Scientist: The target is a cytoplasmic protein from Oceanispirochaeta: MKKVIIFAFQGEPVCFAHAMLNVLNMDEKGYETGLIIEGSACSLIGALNEPSHPQHKLYSKIISKGLLAGVCRACCHQMGTLEEAEAQGLPLLSDMAGHPPMEPWISKGYEVITL

The starting binder is a nanobody, numbered sequentially rather than by an antibody scheme: QVQLQESGGGLVQPGGSLRLSCAASGRDISDHQISWFRQAPGKEREFVATALSRFGLEFYADSVQGRFTVSRDNAKNTVYLQMNSLKPEDTAVYYCAIYDEDIDESSNLYWGQGTQVTVSS

A model of the two together, with the target as the first chain:
């Protein structure tokens, strides 16, 4: 089985939408896959949780299918979205100096793709 | 429609332990993210722990790291929260929650009814 983890660093909404679309597509193709929200993409989580946001349904589908594997705690703090991430119950990861490490995914046989 | 029922709450002395259960019905939750939240009197609901079953990962709030353990029993469609070394500040109503796949206008999370945990000497 193919294993791919996508780290989304870009806070630009179109770039982030492609990260979500690729995770959903790989899941539909039977991959073990997931999304890590990192960097400036952490600024998006408040707006994405609003029902009126154009990408809200994609975001909610990622979460409801259990495909969100982590959100960077340090980057949420820096972006001012930490309280929003906590309120949403998102998996805030901090093992590598406040950031989610890539190494555990590599050791589990995942390809790591950054977008 | 999923139904979540928490149980196992009660009164316990500081330093004591409790195990909470969140039994799900109406949906198989084996691949779903199930989260624990708590709400202390006069405070907003706060995140406690999540089991990410797709990845075999567990995530905890800083305030409970090392003291609480989340686990699940897929045969019973149940998630557990083992709470050790309990402190008075852990006093709260504890809720389990699952994301609602039918994403309407309300919260993205569907909640159970909660179970009271009181840590008092």
């Amino acid at each position: 089985m193919k294993k791919v983890i996508i780290f989304a660093f870009q806070g630009e909404p179109v770039c982030f939408a492609h990260a979500m679309l690729n995770v959903l597509n790989m899941d539909e193709k039977g991959y073990e896959t997931g999304l890590i929200i990192e960097g400036s993409a952490c600024s998006l989580i408040g707006a994405l949780n609003e029902p009126s946001h154009p990408q809200h349904k994609l975001y909610s589908k990622i979460i409801s299918k259990g495909l969100l594997a982590g959100v960077c705690r340090a980057c949420c703090h820096q972006m001012g979205t930490l309280e929003e991430a906590e309120a949403q119950g998102l998996p805030l990861l901090s093992d590598m100096a406040g950031h989610p490490p890539m190494e555990p995914w590599i050791s589990k046989g995942y390809e790591v793709i950054t977008l | 429609q999923v139904q979540l029922q928490e149980s196992g709450g009660g009164l316990v002395q500081p330093g004591g332990s409790l195990r909470l259960s969140c039994a799900a019905s109406g949906r198989d939750i084996s691949d779903h993210q199930i989260s624990w939240f708590r709400q202390a009197p006069g405070k907003e609901r706060e995140f406690v722990a999540t089991a990410l079953s797709r990845f075999g990962l567990e995530f905890y709030a800083d305030s409970v790291q090392g003291r609480f353990t989340v686990s699940r029993d897929n045969a019973k469609n149940t998630v557990y929260l083992q709470m050790n070394s309990l402190k008075p500040e852990d006093t709260a109503v504890y809720y389990c929650a699952i994301y609602d796949e039918d994403i309407d206008e309300s919260s993205n999370l569907y909640w159970g009814q909660g179970t009271q945990v009181t840590v008092s000497s």

Where does it sit?

Colleague: All structures and outcomes here are computed, not measured. CDR2 covers the target's L67, A69, P91 and W105, while CDR3 meets its helices around N49, H56 and S64. The framework rests on target G89 and forms a salt bridge from binder D62 to target R73.

Scientist: Take F59A with S106P. Binder F59 contacts target P91 and L93; S106 has no stable partner. Is predicted binding improved over the start?

Colleague: Yes, so this becomes the incumbent. A59 keeps target P91, and the P106 backbone hydrogen-bonds to target N49, which binder N108 releases. Proline may steady the loop, though neither mutation is isolated.

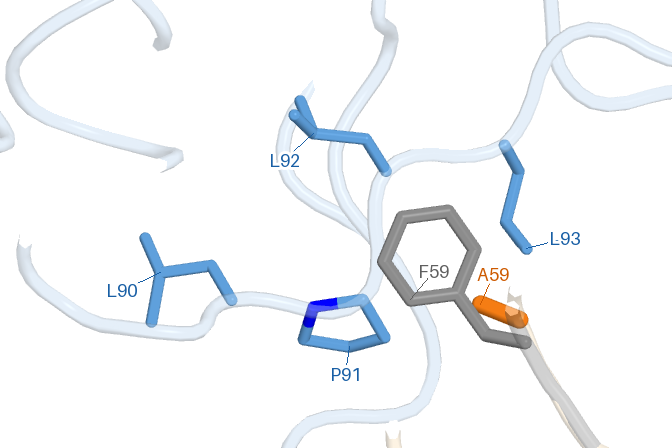
F59A beside target P91 and L93, with the old side chain gray, the new orange and target residues blue. The close-ups each come from a single predicted structure, whose polar contacts are dashed; a bond that most other predictions lack is treated as absent in the text.

Scientist: Binder D31 grazes target K65 and G66, and E101 hydrogen-bonds to target S64. Is D31N with E101R an improvement?

Colleague: No, it's a predicted step backward, with no reliable placement. Arginine near target K61 may bring charge repulsion.

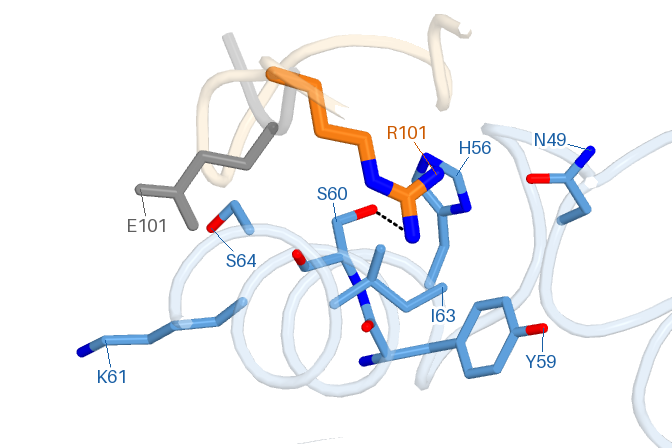
E101R near target S60, K61 and S64.

Scientist: Binder S35 hydrogen-bonds to the target's G89 backbone, and S107 brushes its N49. Do S35N and S107G impair binding?

Colleague: Yes, modelled binding is impaired and the pose uncertain. Asparagine may fit poorly in serine's space, or glycine may loosen CDR3.

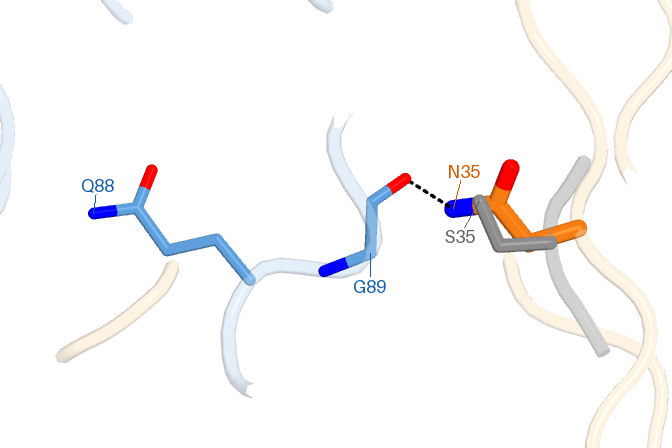
S35N beside target Q88 and G89.

Scientist: Binder E105 skims target P51, and L109 rests against target Q88. How's binding affected by E105G and L109S?

Colleague: Negatively, in the prediction, which settles on no clear pose. Serine probably offers target Q88 too little surface, and glycine could add flexibility.

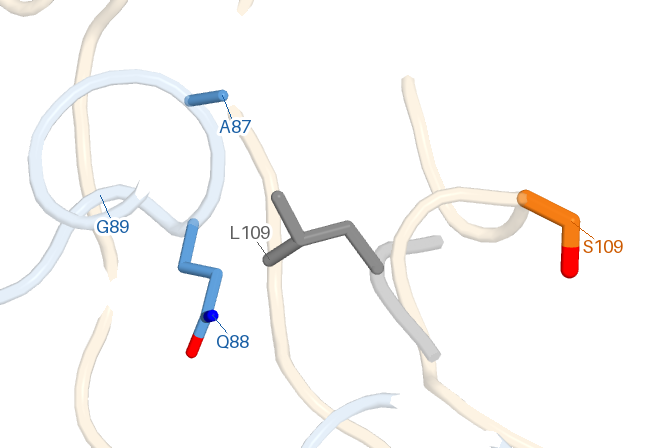
L109S, laid onto the earlier design's pose, near target A87, Q88 and G89.

Scientist: Binder R54 salt-bridges target D27 and bonds to its K65 backbone; F55 lies against target T33, G34, L67, A69 and W105. Do R54K and F55D strengthen binding?

Colleague: No, predicted binding gets far weaker, without a trustworthy pose. Aspartate likely suits that largely nonpolar patch poorly, and lysine lacks arginine's spread of hydrogen-bond donors.

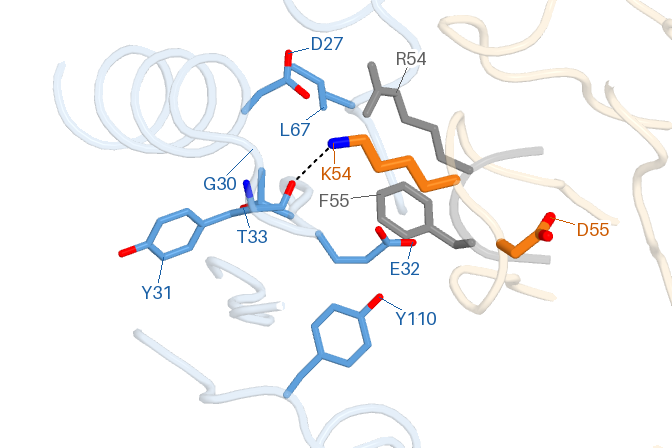
R54K and F55D near target D27, T33 and L67.

Scientist: Binder D31 still only grazes target K65 and G66, while Y99 contacts target I63. Does the D31L, Y99W design bind better than the incumbent?

Colleague: Yes, computed binding improves greatly, and both mutations stay. W99 spans target S60, I63, S64 and Q88, while L31 remains peripheral, suggesting without proving that the larger ring matters more. Binder T50 gains a bond to the target's G89 backbone, and P106 loses its own to target N49.

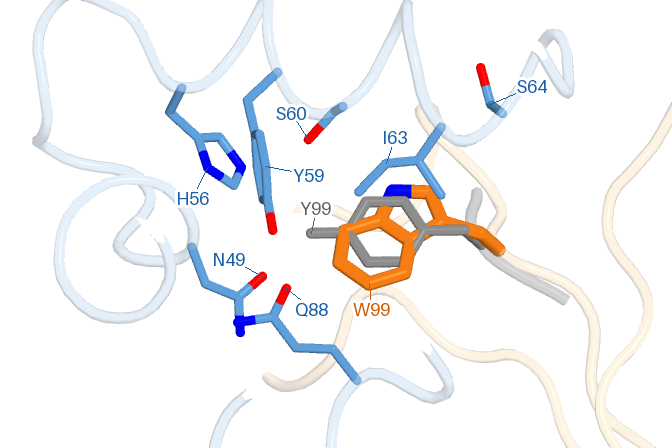
Y99W among target S60, I63, S64 and Q88.

Scientist: Binder H32 bonds to the target's S64 backbone, and L52 touches its A69 and P91. Is H32L with L52N an improvement?

Colleague: Yes, a predicted improvement, and both carry forward. L32 leans on target K65, and N52 hydrogen-bonds to the target backbone at G66 and L68, plausibly satisfying polar groups that leucine cannot. Binder R27 takes over the bond to target S64, although R54 loses its salt bridge.

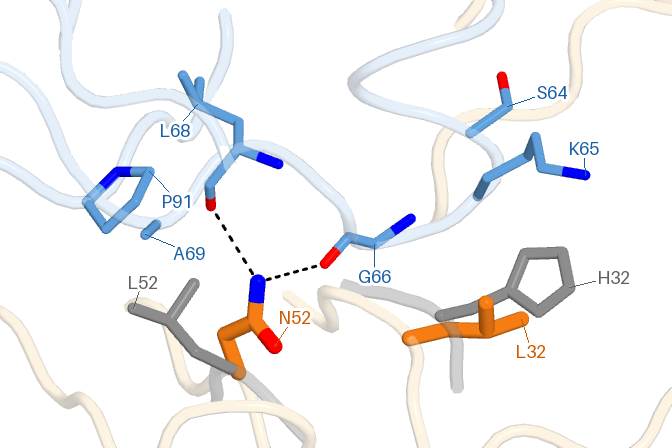
L52N and H32L near target K65, G66 and L68.

Scientist: Consider L32Q, S35L, F55W and N108H. The old residues meet, respectively, target K65, its G89 backbone, its L67 patch, and its H56 and S60. Is binding impaired?

Colleague: Yes, severely in the prediction, with no dependable pose. Leucine cannot make serine's side-chain hydrogen bond, and tryptophan may crowd the patch, but any of the four could contribute.

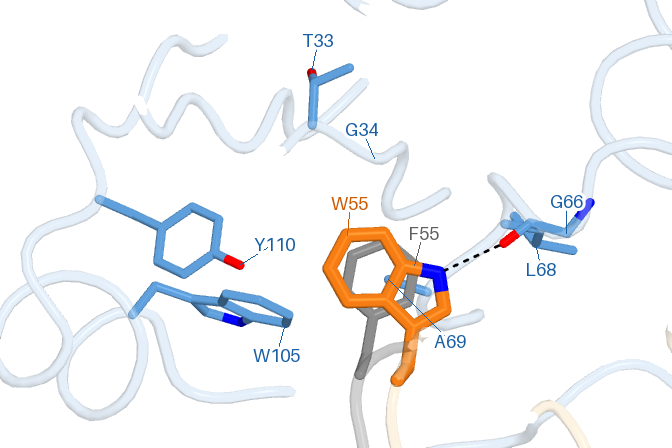
F55W near target T33, A69 and W105.

Scientist: Binder A59 contacts target P91, and S107 brushes target N49. How's binding affected by A59F and S107N?

Colleague: Negatively, as modelled. F59 adds target L92 and N107 engages target N49, A87 and Q88, while binder T50 loses target P91 and E101 its bond to target S64. These contacts don't clearly explain the decline.

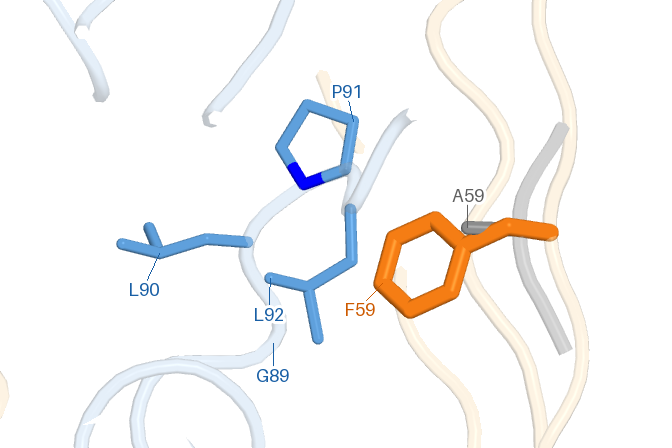
A59F beside target G89, P91 and L92.

Scientist: Binder Q33 bonds to the target's G89 backbone, and A59 sits on its P91. Do Q33A and A59F strengthen binding?

Colleague: No, expected binding gets much weaker, although binder R54 regains its salt bridge. F59 keeps target P91, but A33 merely skims target G66. Losing glutamine's hydrogen bond is a likely cost.

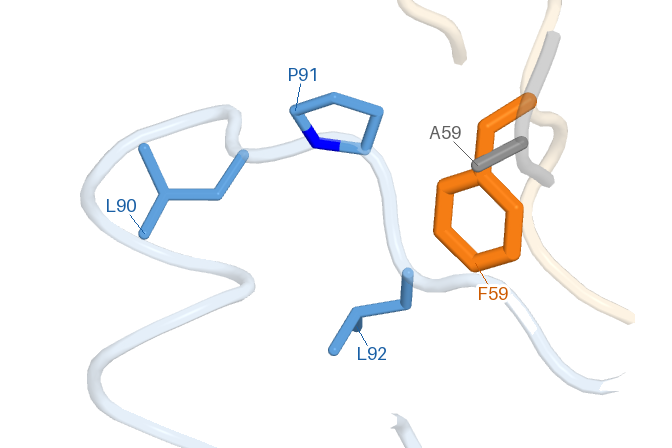
A59F beside target L90, P91 and L92.

Scientist: Binder T50 bonds to target G89 and touches its P91; E101 contacts target K61 and bonds to its S64. Does T50N with E101G improve on the incumbent?

Colleague: No, predicted binding declines. N50 keeps both partners, but G101 hardly reaches target S60 and S64, and binder Q33 loses its bond to target G89. A looser CDR3 or displaced Q33 could be responsible.

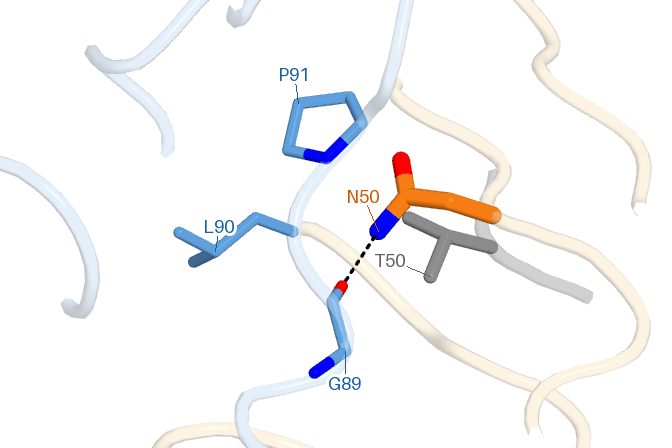
T50N near target G89 and P91.

Scientist: Now S53G, A59F, N108G and L109F. Binder S53 has no lasting contact, A59 touches target P91, N108 bonds to target H56 and S60, and L109 meets target Q88. Is this an improvement?

Colleague: Yes, a computed improvement, making it the incumbent. F59 covers target P91 and L92, F109 lies on target Q88, and neither glycine holds a contact. Binder Q33 adds a bond to the target's Q88 backbone and R54 recovers its salt bridge, while S35 loses its bond. The glycines may let the loops resettle; F59 also appears in losing designs, so it cannot take the credit alone.

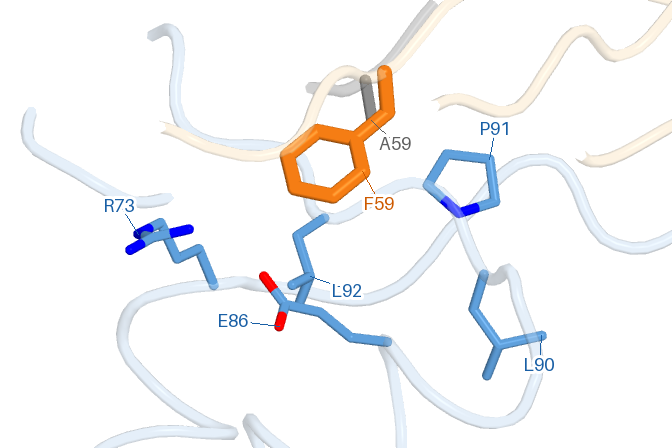
A59F near target E86, P91 and L92.

Scientist: Binder S35 now just grazes target G89, while F55 still covers the target's L67 patch. Do S35N and F55N impair binding?

Colleague: Yes, predicted binding suffers greatly. N55 scarcely meets target A69, N35 only brushes target Q88 and G89, and binder Q33 loses its bonds to both. Lost aromatic packing and a disturbed Q33 probably each matter.

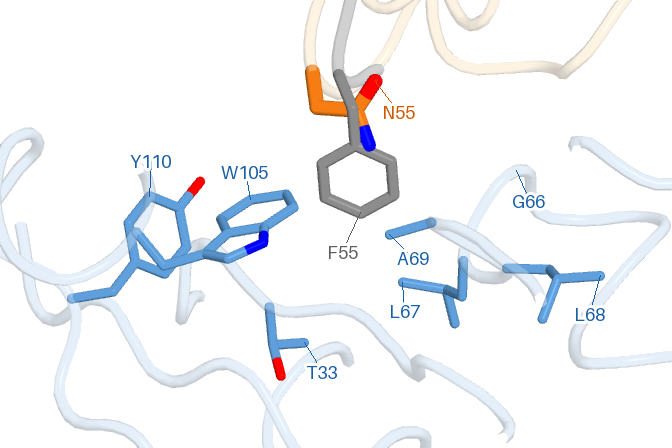
F55N near target L67, A69 and W105.

Scientist: How's binding affected by S35Q and E105Y? Binder S35 lightly touches target G89, as E105 does target N49, P51 and H56.

Colleague: Very negatively, by prediction. Q35 bonds to the target's Q88 backbone and Y105 rests on its P51, but binder Q33 again loses its bonds. The longer residue at 35 may compete for the same backbone.

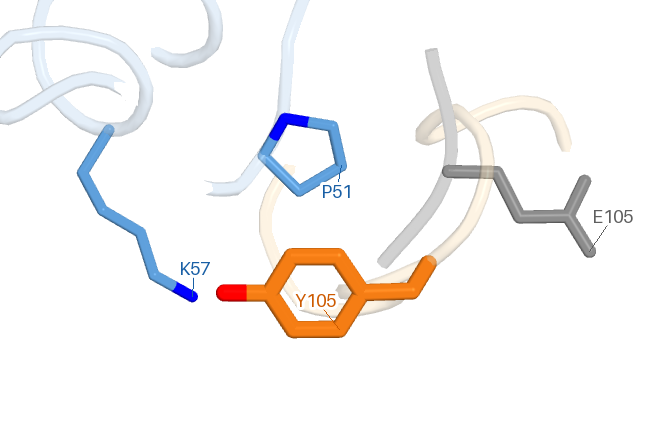
E105Y near target P51 and K57.

Scientist: Binder Q33 bonds to the target's Q88 and G89 backbone, and F109 lies against its Q88. Do Q33S and F109Q strengthen binding?

Colleague: No, modelled binding gets weaker. S33 only skims target G66, and Q109 trades packing for a bond to the target's Q88 backbone. Serine seems too short to replace glutamine.

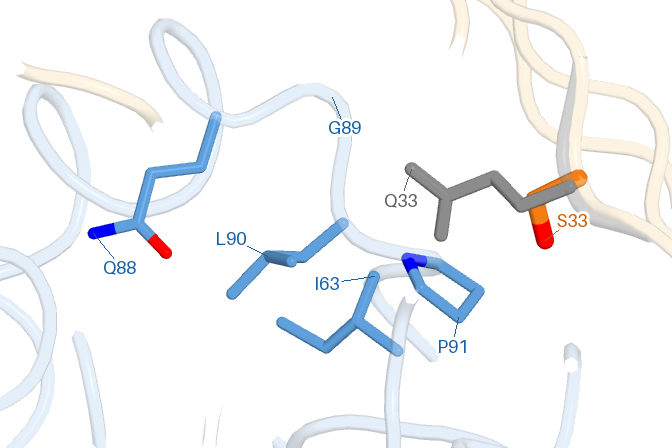
Q33S near target Q88 and G89.

Scientist: Binder R54 pairs with target D27 and bonds to its K65 and G66 backbone; L57 touches target A69. Does R54Q with L57Y bind better than the incumbent?

Colleague: No, predicted binding declines sharply. Q54 bonds only to the target's T33 backbone. Y57 adds target L93 and W105, apparently too little to replace arginine's charge and hydrogen bonds.

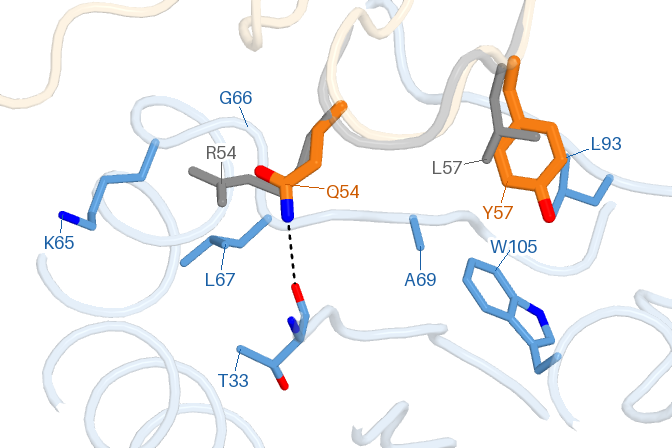
R54Q and L57Y near target T33, K65, L93 and W105.

Scientist: Which design is best overall?

Colleague: The one carrying D31L, H32L, L52N, S53G, Y99W, S106P, N108G and L109F, with F59 restored. It has a confident modelled interface and is predicted to bind far better than the start: QVQLQESGGGLVQPGGSLRLSCAASGRDISLLQISWFRQAPGKEREFVATANGRFGLEFYADSVQGRFTVSRDNAKNTVYLQMNSLKPEDTAVYYCAIWDEDIDEPSGFYWGQGTQVTVSS

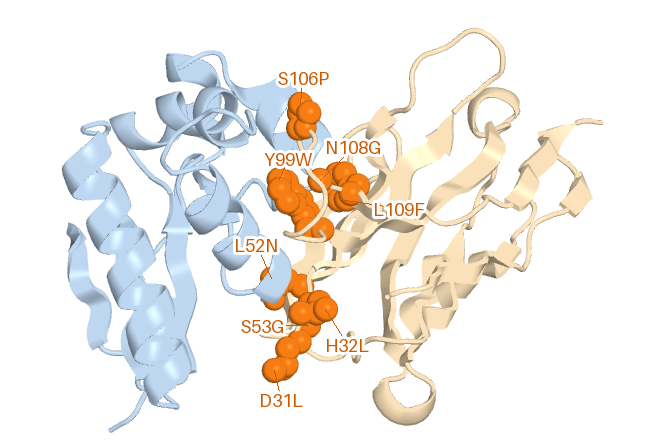
The final complex, target pale blue and binder pale orange, with side chains that differ from the start as orange spheres.

Scientist: So what does this target want from a binder?

Colleague: The predictions favor aromatic packing around hydrogen bonds to exposed target backbone. Binder F55 covers the target's L67, A69 and W105, W99 spans its S60 to S64, and F109 meets its Q88. Binder Q33 and T50 suit the target backbone around G89, N52 suits it at G66 and L68, and R54 reaches target K65, G66 and D27.

The mutations come in groups, so individual roles are inferences, and binder position 59 accepts alanine or phenylalanine depending on context. The favored designs avoid enlarging binder S35, shortening Q33, replacing R54 or E101, and putting polar residues at 55 or 109.